A leucine in a loop of the target, an IDEAL domain-containing protein from Bacillaceae, touches more of the starting nanobody's side chains than any other residue. All structures and binding effects described here are computed, not measured.

Target sequence: MQAEHFKIKGMEQQFVEFRYMEYNILLTRFEKIRVESSSEEARFLYFIYIFRKENKVVGKNQDKQTFNIICFNRVYHTYNEFMQNIDAILSEYILDEEELWKCLKLAKKLNPDYIRKLMNKE

Starting nanobody: QVQLQESGGGLVQAGGSLRLSCAASGTTFSSYNFGWYRQAPGKERELVAGINTNGNTNYADSVKSRFTISRDNAKNTVYLQMNSLKPEDTAVYYCAAITFRGGFRRYWGQGTQVTVSS

Modelled complex:
């Protein structure tokens, strides 16, 4: 009995972080725990989360805390749908061409075929 | 083809304020993102403030809380309110219109000089 696929408890997370100006951009693929269907829609979720950090003084002691202010988030069910949408979304936040292309290049690491090939080295 | 004209630059003492304007023509203004960039002599042009089509704004650390970008879609104009100016803010300020459709496109204004004396 051989494991053809690396699965763990809960959703397996693969992610990319990118920062541009005040924006923090998190691009994530979650793999659902064992699903009988082989369809990508049944196995994966793709997430874009864009936020900025804000420091606020809170509590009785006037302590500084950092909060994430959500600027944009969206979930997609296939890699192709994800990649077809994120260029327009990211172009609203990344106003430098070289930085936009860097971020999109990093997003390609979320391709499930890419990761499976690397882990199998086939 | 979009055309951009900046105005409102000049000489100001440290601690003072200026408001820059960027009038846009030849385009559908509301469909563009805009940025204010600056370039000091011998330095690379840098984005200091951006505003997207949804009105979300973003600032460089060096100007955060002192500068405010805004847009008026009815007047096809982008503004940069600059308060608490420092000599380090001395630069040519450029407005840019930015869009993405199959490729990144950025259109520049001619620039306006801001000089902050100590």
């Amino acid at each position: 009995m051989q494991a053809e696929h690396f699965k763990i408890k809960g959703m397996e997370q693969q992610f990319v972080e990118f920062r541009y100006m005040e924006y923090n951009i998190l691009l994530t693929r979650f793999e659902k725990i064992r699903v009988e269907s082989s369809s990508e829609e049944a196995r994966f979720l793709y997430f874009i989360y864009i936020f900025r950090k804000e420091n606020k003084v809170v509590g009785k002691n006037q302590d500084k805390q950092t909060f994430n202010i959500i600027c944009f988030n969206r979930v997609y069910h296939t890699y192709n749908e994800f990649m077809q949408n994120i260029d327009a979304i990211l172009s609203e936040y990344i106003l430098d061409e070289e930085e936009l292309w860097k971020c999109l290049k990093l997003a390609k690491k979320l391709n499930p075929d890419y990761i499976r090939k690397l882990m199998n080295k086939e | 083809q979009v055309q951009l004209q900046e105005s409102g630059g000049g000489l100001v003492q440290a601690g003072g304020s200026l408001r820059l304007s960027c009038a846009a023509s030849g385009t559908t203004f509301s469909s563009y993102n805009f940025g204010w960039y600056r370039q000091a002599p011998g330095k690379e042009r840098e984005l200091v403030a951006g505003i997207n089509t949804n009105g979300n704004t973003n600032y460089a650390d060096s100007v955060k809380s002192r500068f405010t970008i805004s847009r008026d879609n009815a007047k096809n104009t982008v503004y940069l309110q600059m308060n608490s100016l420092k000599p380090e803010d001395t630069a040519v300020y450029y407005c840019a219109a930015i869009t993405f459709r199959g490729g990144f496109r950025r259109y520049w204004g001619q620039g306006t000089q801001v000089t902050v004396s100590s």

Numbering is sequential along each chain, without an antibody scheme. That leucine is L95, and the binder meets it with N33, Y37, L47, I98, F104 and R106. The binder's CDR2 lies against target residues M21 to Y23, E92 and Y93. Each step edits the incumbent, the best design so far.

Would the F104→I variant be predicted to lose grip on the target? Yes, its grip would loosen. The CDR3 phenylalanine rests against target L95, D96 and E97, whereas the isoleucine variant cannot be placed reliably. A flat ring may cover this stretch better than a branched chain.

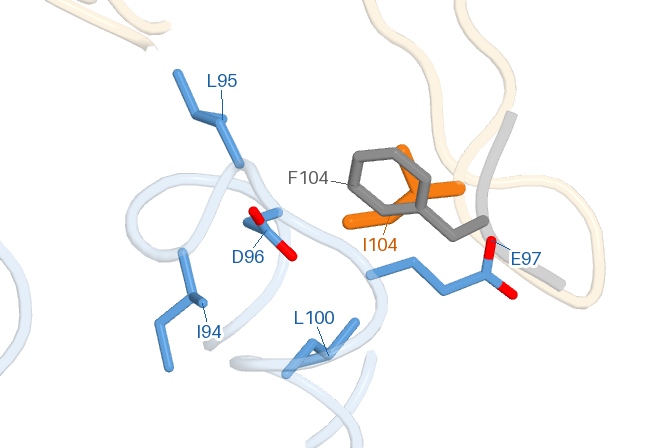
F104→I near target I94 to E97 and L100, with the old side chain gray, the new one orange and target residues blue. The close-ups each come from a single predicted structure, whose polar contacts are dashed; the description keeps to bonds found in a majority of the models.

Is the target expected to be bound less tightly after Y59→R? No, more tightly, and this becomes the incumbent. The CDR2 position keeps its backbone hydrogen bond to target E22, and arginine adds packing and a salt bridge there. Binder K64 gives up its own bridge to E22, so arginine may be the better placed partner.

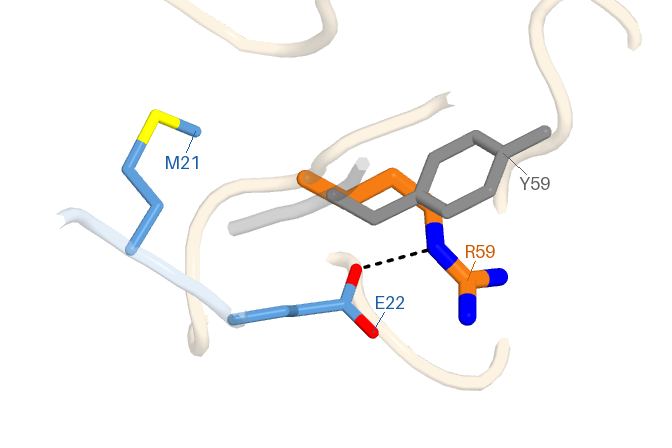
Y59→R beside target M21 and E22.

What happens to predicted affinity with I51→L/F104→L? It falls. CDR2 residue 51 only grazes target L95 either way, while leucine at 104 touches target L95, D96, E97 and L100. The added contacts do not explain the loss, and neither edit is kept.

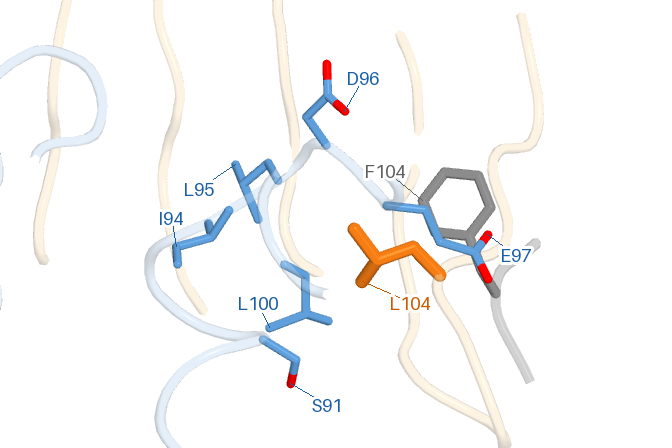
F104→L among target L95, D96, E97 and L100.

Is the computed effect of N58→T on affinity positive, negative or null? Positive, so it is carried forward. In CDR2, threonine keeps the packing against target M21 and Y23 and the hydrogen bond to E22's backbone, but drops one to Y20's. Binder L47 regains contact with target L95, perhaps reflecting a better overall fit.

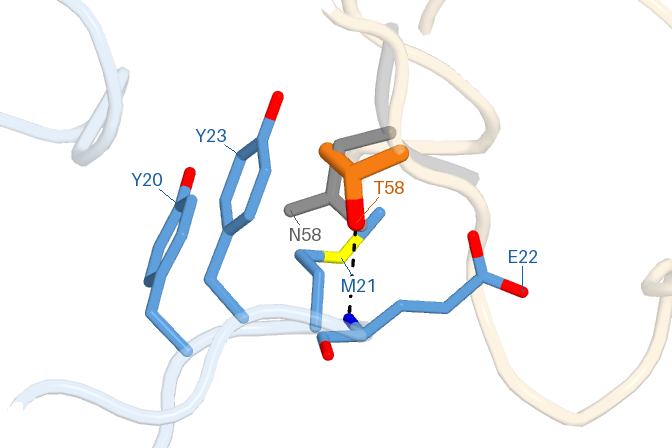
N58→T beside target Y20 to Y23.

With F104→Q, would the modelled binder hold on more firmly? No, less firmly. The ring's packing on target L95, D96 and E97 disappears, and glutamine finds no lasting contact, suggesting that a flexible polar chain suits this surface poorly.

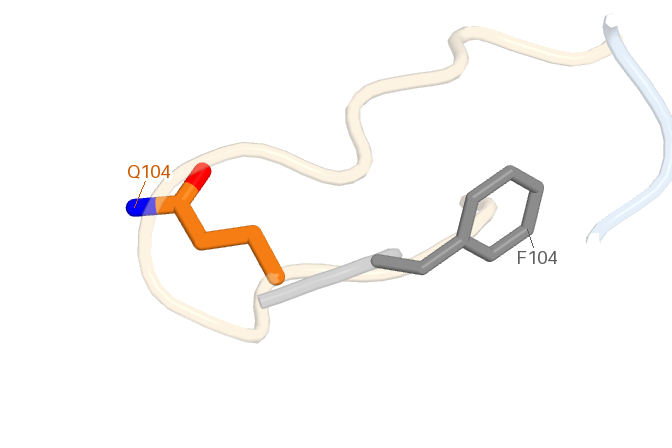
F104→Q, with the old binder laid onto the new pose and no target residue close enough to draw.

Is T58→S/R106→K predicted to improve on the incumbent? Yes, and both edits stay. Serine keeps the bond to target E22's backbone but loses M21. In CDR3, lysine retains arginine's bond to target L95's backbone and adds a salt bridge to D96, which also gains a hydrogen bond from binder Y37. Engaging that acid plausibly helps, though this step cannot separate the edits.

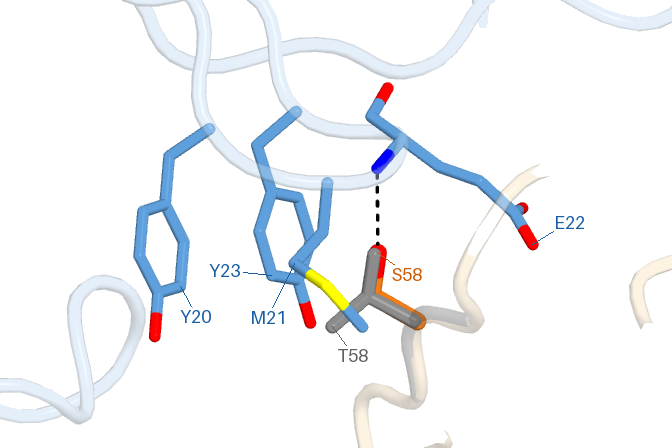
T58→S beside target Y20 to Y23.

Would N33→T/S58→T/F104→Q loosen the predicted grip? Yes, greatly. CDR1 residue 33 loses its hydrogen bond to target S91's backbone and its packing on E92, while threonine 58 recovers target M21. Glutamine bonds to the backbone of target I94 and E97 but packs only against L95, and the binder's Y37 and K106 links to target D96 vanish. Any of these losses could contribute.

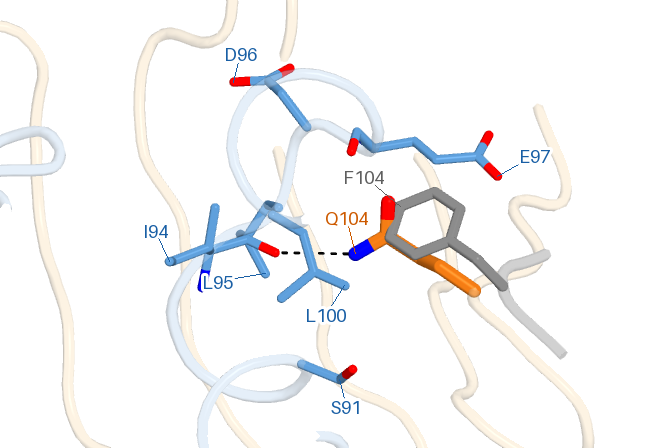
F104→Q near target I94, L95, D96 and E97.

After S58→T/F104→Q, is the target bound less tightly in the model? Yes, less tightly. Threonine again reaches target M21, and glutamine bonds to the backbone of target I94, L95 and E97, apparently a poor exchange for the ring's packing. The drop is smaller than in the previous step, suggesting that N33→T is costly in that setting.

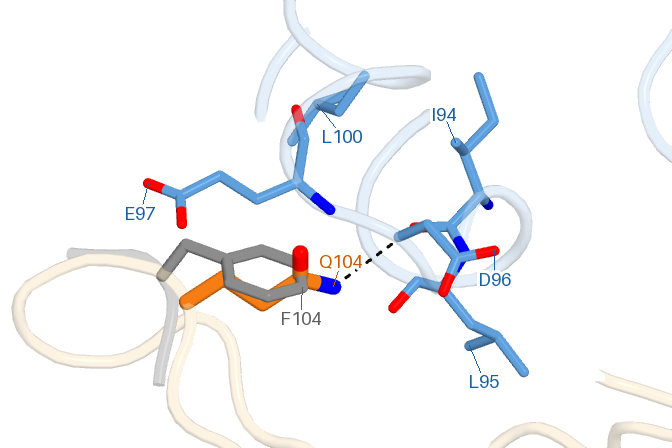
F104→Q beside target I94, L95, E97 and L100.

What becomes of expected affinity when G50→K/F104→R is introduced? It falls sharply. CDR2 glycine 50 just brushes target L95, and the variant has no trustworthy pose. Lysine may crowd that spot while arginine sacrifices the ring at 104, but there are no contacts to confirm this.

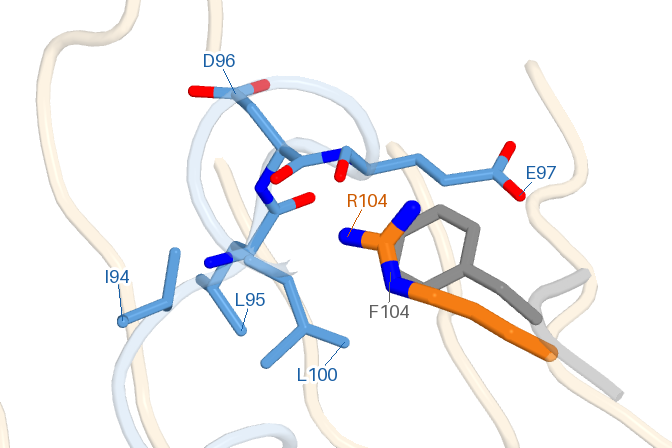
F104→R, with the variant laid onto the earlier design's pose, near target I94 to E97.

Is the predicted effect of S58→P positive, negative or null? Strongly negative. Proline lies against target M21, Y23 and L95 but cannot donate serine's hydrogen bond to E22's backbone, and binder N33 loses target S91 and E92. Despite new bonds elsewhere, the missing donor and rigid ring probably unsettle the fit.

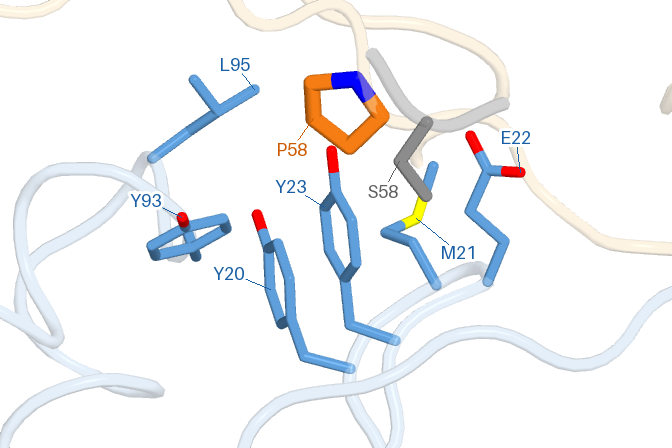
S58→P among target M21, E22, Y23 and L95.

Would S58→T alone give a firmer computed hold? No, about as firm as before, so serine stays. Both side chains bond to target E22's backbone and touch Y23, and threonine's extra contact with M21 brings no evident benefit. This points to R106→K as the likely source of the earlier gain with T58→S.

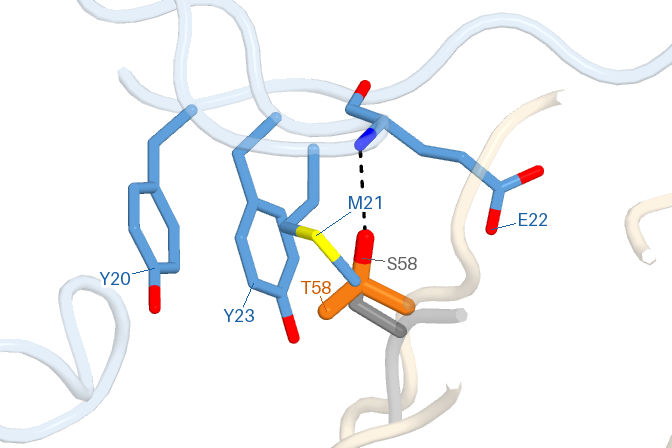
S58→T beside target Y20 to Y23.

Does N56→L improve on the incumbent in the prediction? No, the two are roughly equal, and asparagine remains. This CDR2 residue leans on target Y93, and leucine also reaches C71. The extra nonpolar contact seems to matter little.

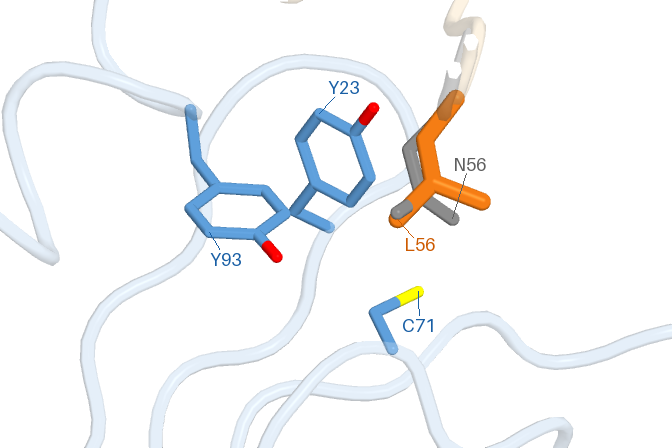
N56→L near target Y23, C71 and Y93.

Would the S58→P/I98→W variant be expected to lose grip? Yes, by a wide margin. Serine's bond to target E22 and CDR3 isoleucine's packing on target L95 give way to a complex that cannot be modelled with confidence. Proline is already very costly alone, so tryptophan's share is unknown.

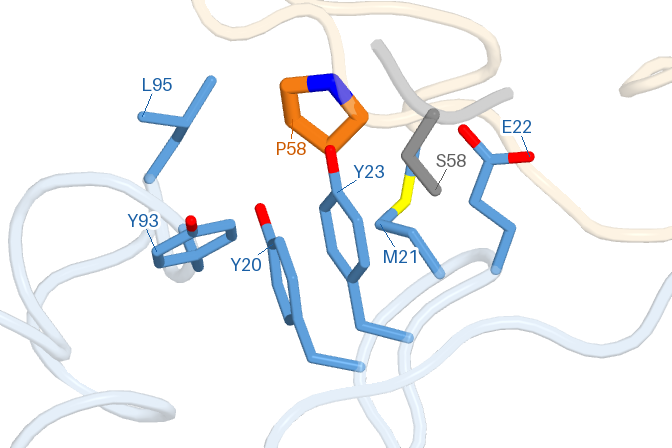
S58→P with target Y20 to Y23, Y93 and L95.

Is the target predicted to be bound less tightly after N33→T/S58→T/I98→N? No, more tightly, and all three edits join the incumbent. Threonine 33 keeps only its contact with target E92, threonine 58 adds target M21, and residue 98 trades packing on target L95 for a hydrogen bond to its backbone. That bond may help, or the edits may work together, since I98→N is not tested alone.

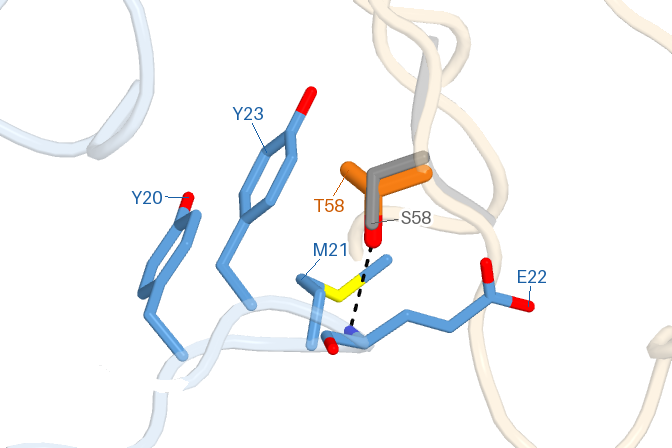
S58→T next to target M21, E22 and Y23.

What happens to computed affinity with G35→F/R59→L? It falls steeply, and no dependable pose emerges. CDR1 glycine 35 scarcely reaches target L95, and a ring there may not fit. Leucine also cannot form arginine's salt bridge to target E22. Either edit could be responsible.

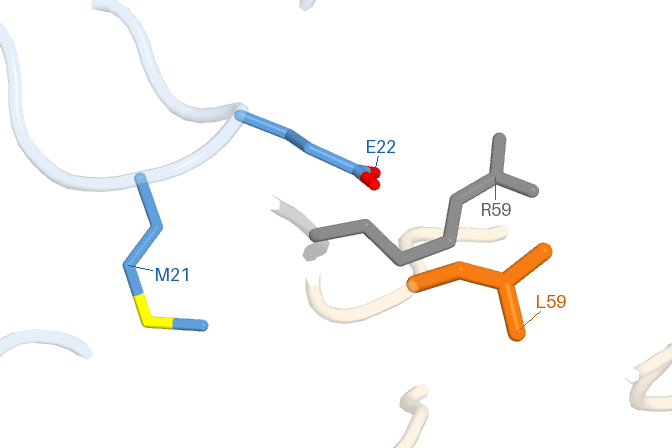
R59→L beside target M21 and E22.

Is the modelled effect of G50→A/F100→L/F104→Y positive, negative or null? Negative, so the incumbent stands. Alanine gains packing on target L95. CDR3 residue 100 keeps target D87, A88 and S91 but loses the target's L100. Tyrosine bonds to target L95's backbone and shifts its packing from L95 and D96 toward L100, keeping E97. Altered aromatic packing may be the cost, but no edit is isolated.

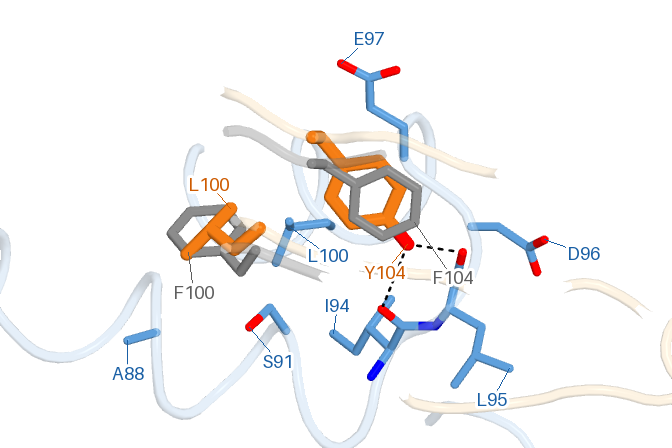
F104→Y and F100→L near target A88, S91, L95, E97 and L100.

The best design overall carries N33→T/N58→T/Y59→R/I98→N/R106→K. It is predicted to bind far better than the start, with a confidently modelled interface.

Final nanobody: QVQLQESGGGLVQAGGSLRLSCAASGTTFSSYTFGWYRQAPGKERELVAGINTNGNTTRADSVKSRFTISRDNAKNTVYLQMNSLKPEDTAVYYCAANTFRGGFRKYWGQGTQVTVSS

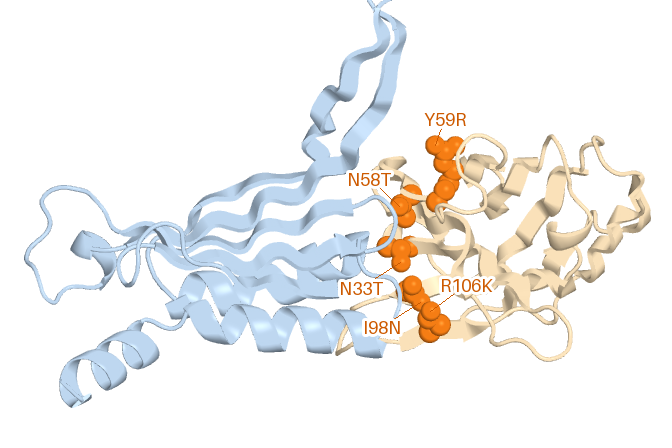
The final complex, with the target pale blue, the binder pale orange and side chains that differ from the start as orange spheres.

The predictions favor a binder that meets two of the target's acids with positive charges: arginine at 59 for E22 and, by inference, lysine at 106 for D96. They favor phenylalanine at binder 104, across target L95 to E97, since every variant replacing it fares worse. At binder 58 they prefer a small hydroxyl side chain, serine or threonine, bonded to target E22's backbone, while 56 accepts asparagine or leucine.

Binder T33 and N98 are supported only in combination, and the case for keeping F100 also rests on a combined step. Binder L47, N52 and T53 contribute contacts but are untested. The predictions argue against proline at 58 and, less certainly, against bulky side chains at binder 35, 50 and 98, around the target's L95.